# Reading a minibinder's interface with a DUF4242 protein

The target was a bacterial DUF4242 domain-containing protein, possibly one domain of a longer chain. Its binding site combined helices bearing aromatic and acidic side chains with a largely polar loop.

Target sequence: MPHFIAIHKFHNDAARKTYCSDNGEPISQKEWAEFANTTKENVKCRQEFVGDDIAFCHWEADSKEAVLGWIEELGVNEFISTELHEQWRFSSFYKQSDELRAYKEFD

Starting sequence of the 76-residue helical minibinder: GNPYVEYLSKKFGVKEKLVDDLLKIEKEIFGYNIVQEFKTAYSLLKEFKAQGYDMGDMEKIKELFRKRVEEKKAAQ

All structures and effects on binding were computed by a predictive model rather than measured. Each trial made substitutions in the current lead, the best binder so far, and was compared with it.

## The target's helical face

Trial 1 made Y42H in binder helix 3, where Tyr42 lay against target Ile27 and Glu31. The variant ranked about level with the start and was not kept. Histidine touched the same pair, suggesting that a smaller ring sufficed.

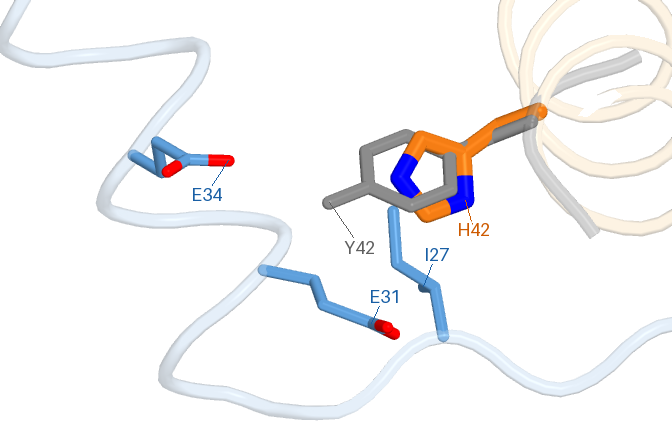
Y42H near target Ile27 and Glu31, with the old side chain gray, the new one orange and target residues blue. Dashes in these pictures mark polar contacts in a single prediction; the text counts only contacts that most of the models share.

In trial 2, Y4T replaced a helix 1 tyrosine that rested on target Phe35 and Leu74 and hydrogen-bonded to the Leu74 backbone. Predicted affinity was lower. The binder could not be placed reliably, but threonine was probably too short to reach those partners.

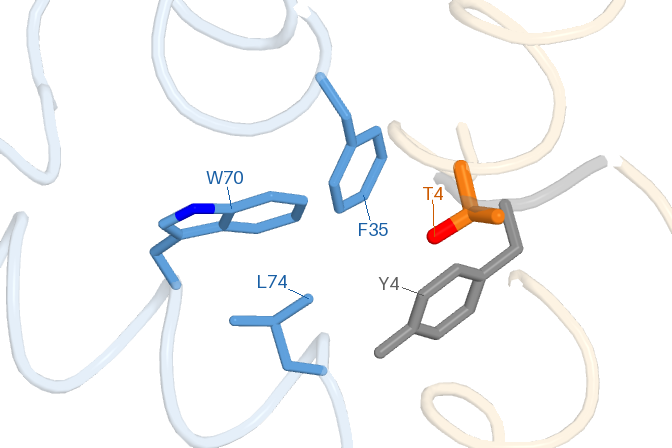
Y4T with target Phe35, Trp70 and Leu74.

## Beside target Asn23

Trial 3 introduced E26H in helix 2, where the glutamate had no consistent target partner. The modelled interaction got stronger, and this variant became the current lead. His26 hydrogen-bonded to target Asn23, while binder Ile34 gained contact with target Gly75, and binder Ser43 and Leu44 packed against target Glu25. Removing a negative charge near an acidic loop may also have helped.

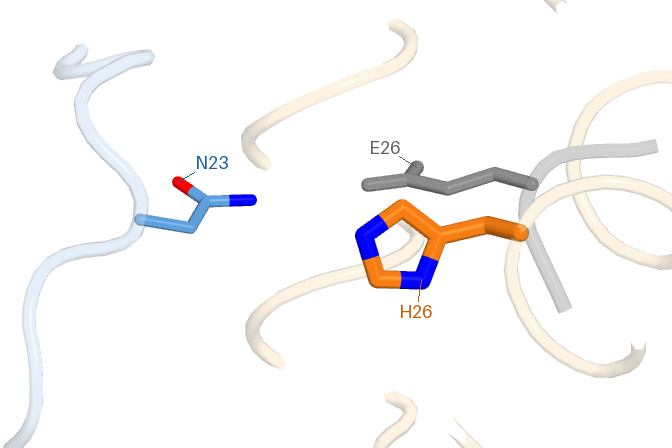
E26H beside target Asn23.

## Around target Trp32 and Phe35

Trial 4, V35L+F38K, changed two helix 3 residues: Val35, which touched target Tyr19, and Phe38, which sat against target Trp32 and Phe35. It scored far below the current lead, with no dependable binding geometry. Burying lysine's charge among aromatic rings was a plausible cause, though neither substitution was tested alone.

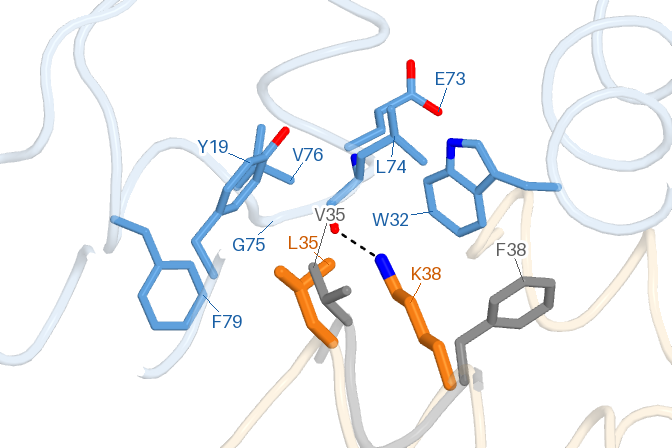
V35L+F38K among target Tyr19, Trp32, Leu74 and Phe79.

Y7F+F38Y, in trial 5, removed a hydroxyl from binder Tyr7, which contacted target Glu34 and Phe35, and added one to binder Phe38 in its aromatic patch. The pair ranked worse. Both rings kept their partners, so the contacts did not explain the drop, and either hydroxyl change could have been responsible.

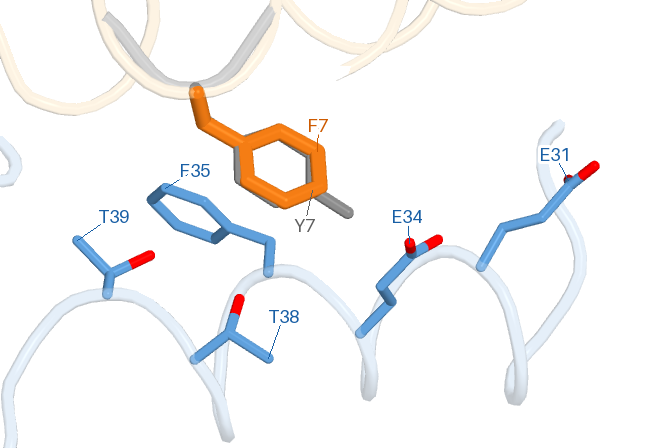
Y7F with target Glu34, Phe35 and Thr38.

Trial 6 tested I34M+S43M in helix 3, where Ile34 touched target Gly75 and Ser43 hydrogen-bonded to target Glu25. The combination was expected to reduce affinity. Binder Met34 additionally reached target Leu74, and Met43 spread across target Glu25, Pro26 and Ile27 without the hydrogen bond. The wider contact may not have repaid the cost of ordering two flexible side chains.

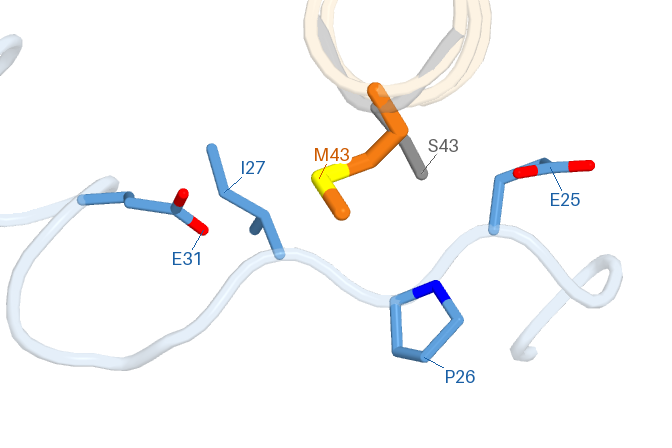
S43M with target Glu25, Pro26 and Ile27.

In trial 7, Y4F removed only the hydroxyl of binder Tyr4, its link to the backbone of target Leu74. Predicted affinity was much lower. The ring still lay on target Phe35 and Leu74, pointing to the missing hydrogen bond as the likely cause. A backbone group shielded from water is costly to leave unpaired.

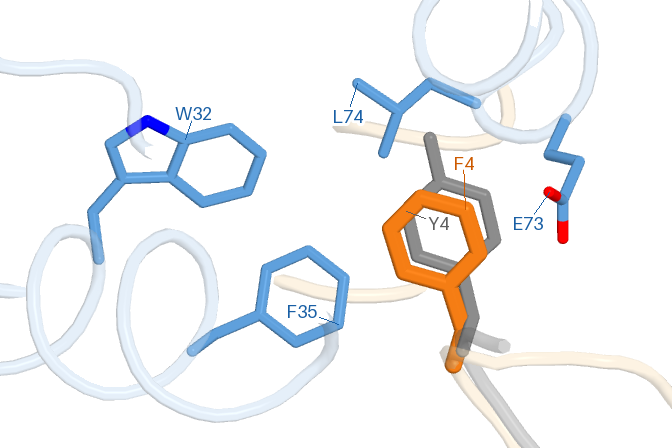
Y4F with target Phe35 and Leu74.

Trial 8 placed Y7H where the binder's tyrosine met target Glu34 and Phe35. It scored on a par with the current lead and was set aside. Histidine retained both contacts, while elsewhere the binder gained bonds to target Asn23 and lost contacts with target Glu25. A polar aromatic ring seemed an adequate replacement.

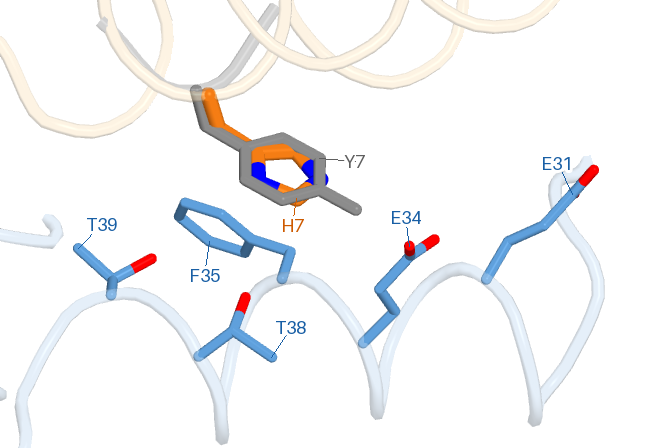
Y7H with target Glu34, Phe35 and Thr38.

## The target loop from Ser21 to Ile27

Trial 9 made K39Q in helix 3. Lys39 had formed a salt bridge with target Asp22 and lain along target Glu25, Pro26 and Ile27. The variant ranked better and became the current lead. Gln39 hydrogen-bonded to the backbone of target Ile27, and binder His26 and Thr40 gained bonds to the backbones of target Asn23 and Glu25, respectively. This fit to the loop's main chain apparently outweighed the salt bridges lost from binder Lys39 and Lys72.

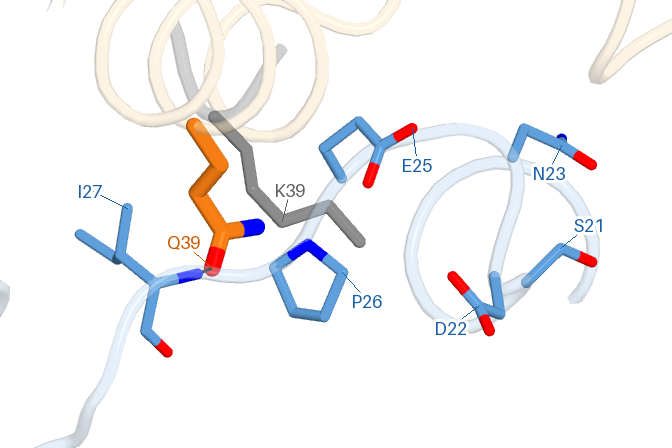
K39Q with target Asp22, Glu25, Pro26 and Ile27.

In trial 10, T40L+Q76N altered two binder residues that hydrogen-bonded to the target backbone, Thr40 at Glu25 and the terminal Gln76 at Asp22. The modelled interaction got weaker. Leu40 touched target Asn23 and Glu25 without those bonds, and Asn76 found no lasting partner. Either loss could have loosened the hold on the loop.

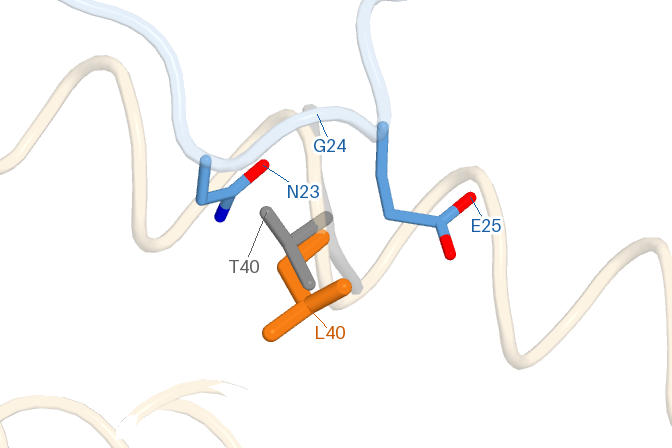
T40L with target Asn23, Gly24 and Glu25.

Trial 11, F30I, replaced a helix 2 ring that leaned on target Asn23. It scored below the current lead. Isoleucine made no stable target contact, and binder His26, Tyr32 and Gln39 lost bonds to the target backbone. The ring may have helped seat the loop.

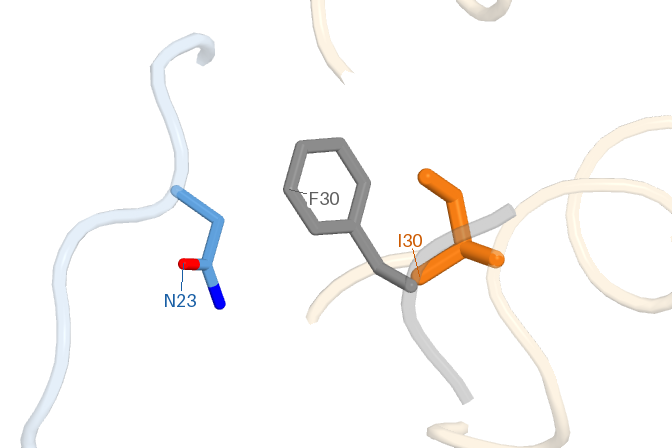
F30I beside target Asn23.

## The aromatic patch and its acidic rim

Trial 12 combined Y4F+F38G, changing the binder tyrosine bonded to target Leu74 and the binder ring against target Trp32 and Phe35. It ranked far worse, and no trustworthy complex emerged. Y4F alone had already been very costly in an earlier lead, so glycine's share was unclear, although it probably left a cavity.

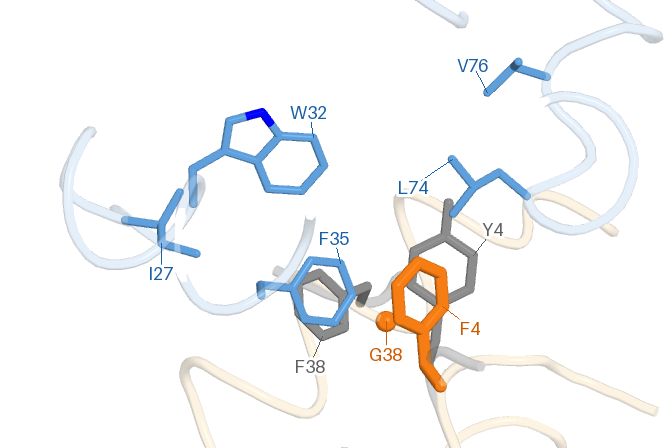
Y4F+F38G with target Trp32, Phe35 and Leu74.

In the current lead, binder Tyr7 hydrogen-bonded to target Glu34 and rested on target Phe35. Trial 13 substituted it with Y7L, which was expected to reduce affinity sharply. Leucine kept only the Phe35 contact. Since histidine had been tolerated, this position seemed to prefer a flat ring with a polar group.

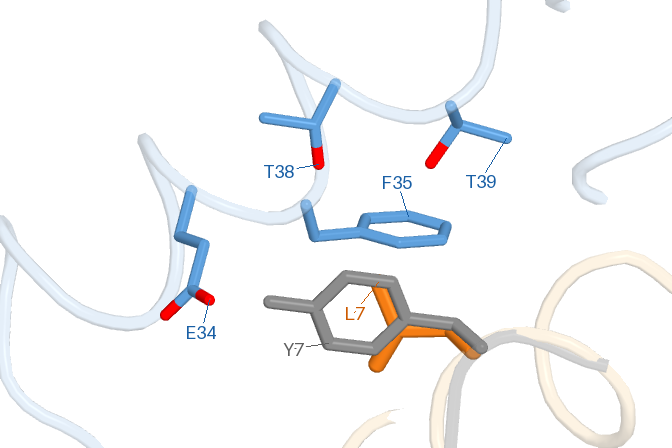
Y7L with target Glu34 and Phe35.

Trial 14 made Y32P in a binder loop, where tyrosine bonded to the backbone of target Gly75 and covered target Glu78 and Phe79. Predicted affinity was essentially unchanged, and the current lead stayed. Proline only grazed target Thr18, Glu78 and Phe79. Its rigidity may have offset the lost contacts, or they contributed little.

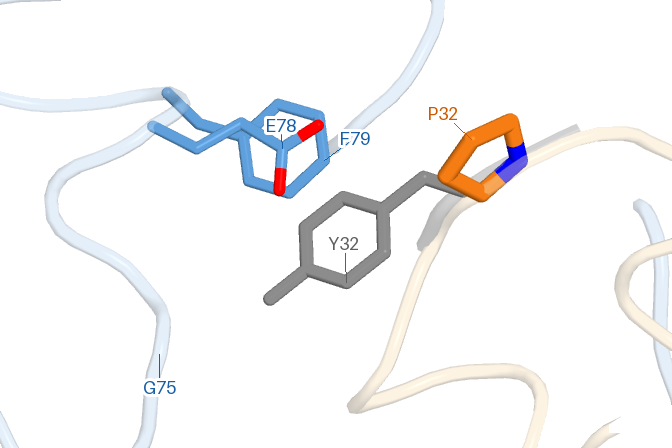
Y32P with target Gly75, Glu78 and Phe79.

P3R+K46I, in trial 15, replaced binder Pro3, which touched target Trp70, and binder Lys46, which paired with target Glu31. The variant ranked worse. Arg3 kept the Trp70 contact and formed a salt bridge with target Glu73, but approached the positive target Lys40. Ile46 touched Glu31 without pairing its charge. Repulsion, the lost salt bridge or both could have been responsible.

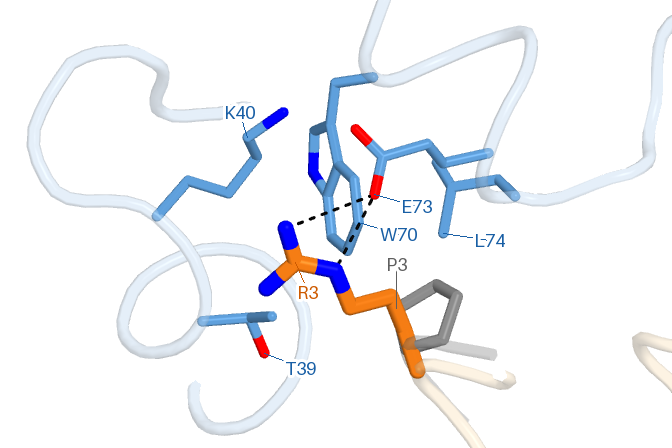
P3R with target Lys40, Trp70 and Glu73.

Trial 16 tested Y7L+K11Y in helix 1, where Tyr7 hydrogen-bonded to target Glu34 and Lys11 formed a salt bridge with it. The modelled interaction got much weaker, and the binder's placement was uncertain. Y7L alone could account for so large a drop, leaving the effect of K11Y unresolved.

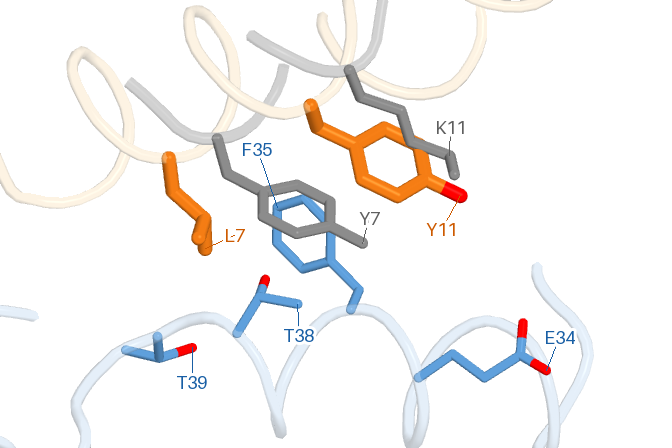
Y7L+K11Y with target Glu34, Phe35 and Thr38.

## Binder helix 3 along the target loops

In trial 17, Q36A trimmed a glutamine that hydrogen-bonded to the backbones of target Ser21 and Asn23. It scored about the same as the current lead and was not adopted. Alanine just brushed Asn23. The glutamine's bonds may have been worth little more than those it could make with water.

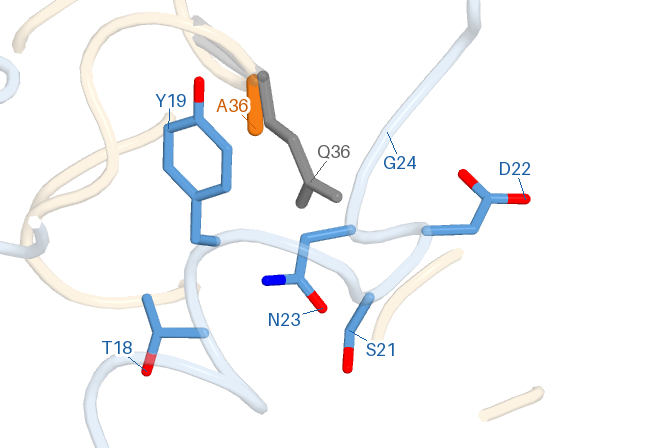
Q36A with target Ser21, Asp22 and Asn23.

Trial 18 applied I34P+S43A. Binder Ile34 had touched target Gly75, and Ser43 had bonded to the backbones of target Glu25 and Pro26. Predicted affinity was higher, and both substitutions were kept. Pro34 still met Gly75 and Ala43 still met Glu25, but the serine's bonds disappeared, as did the bond from binder Gln39 to target Ile27. The contacts therefore did not explain the gain. Proline near a helix's start and alanine within it can favor the folded shape, perhaps suiting these positions better than the flexible methionines had, but neither substitution was isolated.

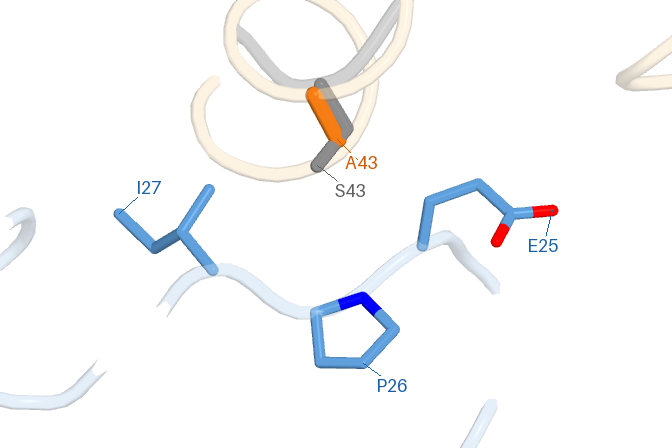
S43A with target Glu25, Pro26 and Ile27.

## The whole interface

The best design carried E26H+I34P+K39Q+S43A. It ranked far better than the start, with a confidently predicted interface.

Final sequence: GNPYVEYLSKKFGVKEKLVDDLLKIHKEIFGYNPVQEFQTAYALLKEFKAQGYDMGDMEKIKELFRKRVEEKKAAQ

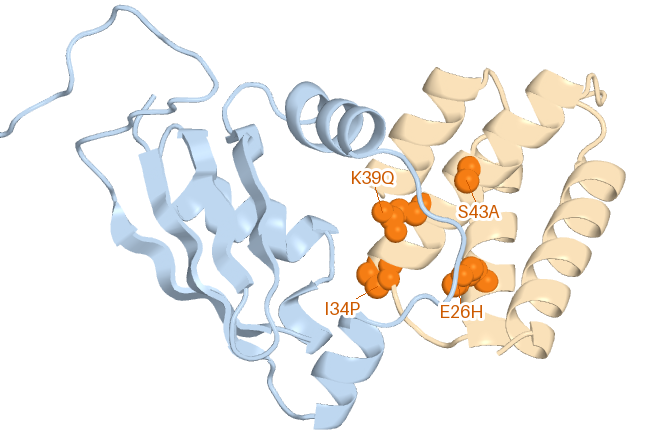
The final complex, with the target pale blue, the binder pale orange and side chains differing from the start as orange spheres.

On the target's helices, the predictions favored aromatic binder residues: tyrosine at position 4, with its hydroxyl reaching the backbone of target Leu74, and tyrosine or histidine at 7, against target Phe35. Phenylalanine at binder position 38 appeared to suit target Trp32 and Phe35, although it was only changed in pairs.

Along the target loop, they favored binder His26 and Phe30 beside target Asn23, and glutamine over lysine at binder position 39. Paired substitutions gave more tentative support to binder Pro34, Thr40, Ala43 and Lys46, while positions 32, 36 and 42 each tolerated a smaller residue.

The predictions argued against removing the binder's Tyr4 hydroxyl or placing aliphatic side chains at 7 or 30 and, less certainly, against charge or a cavity at 38 and long, flexible residues at 34 and 43.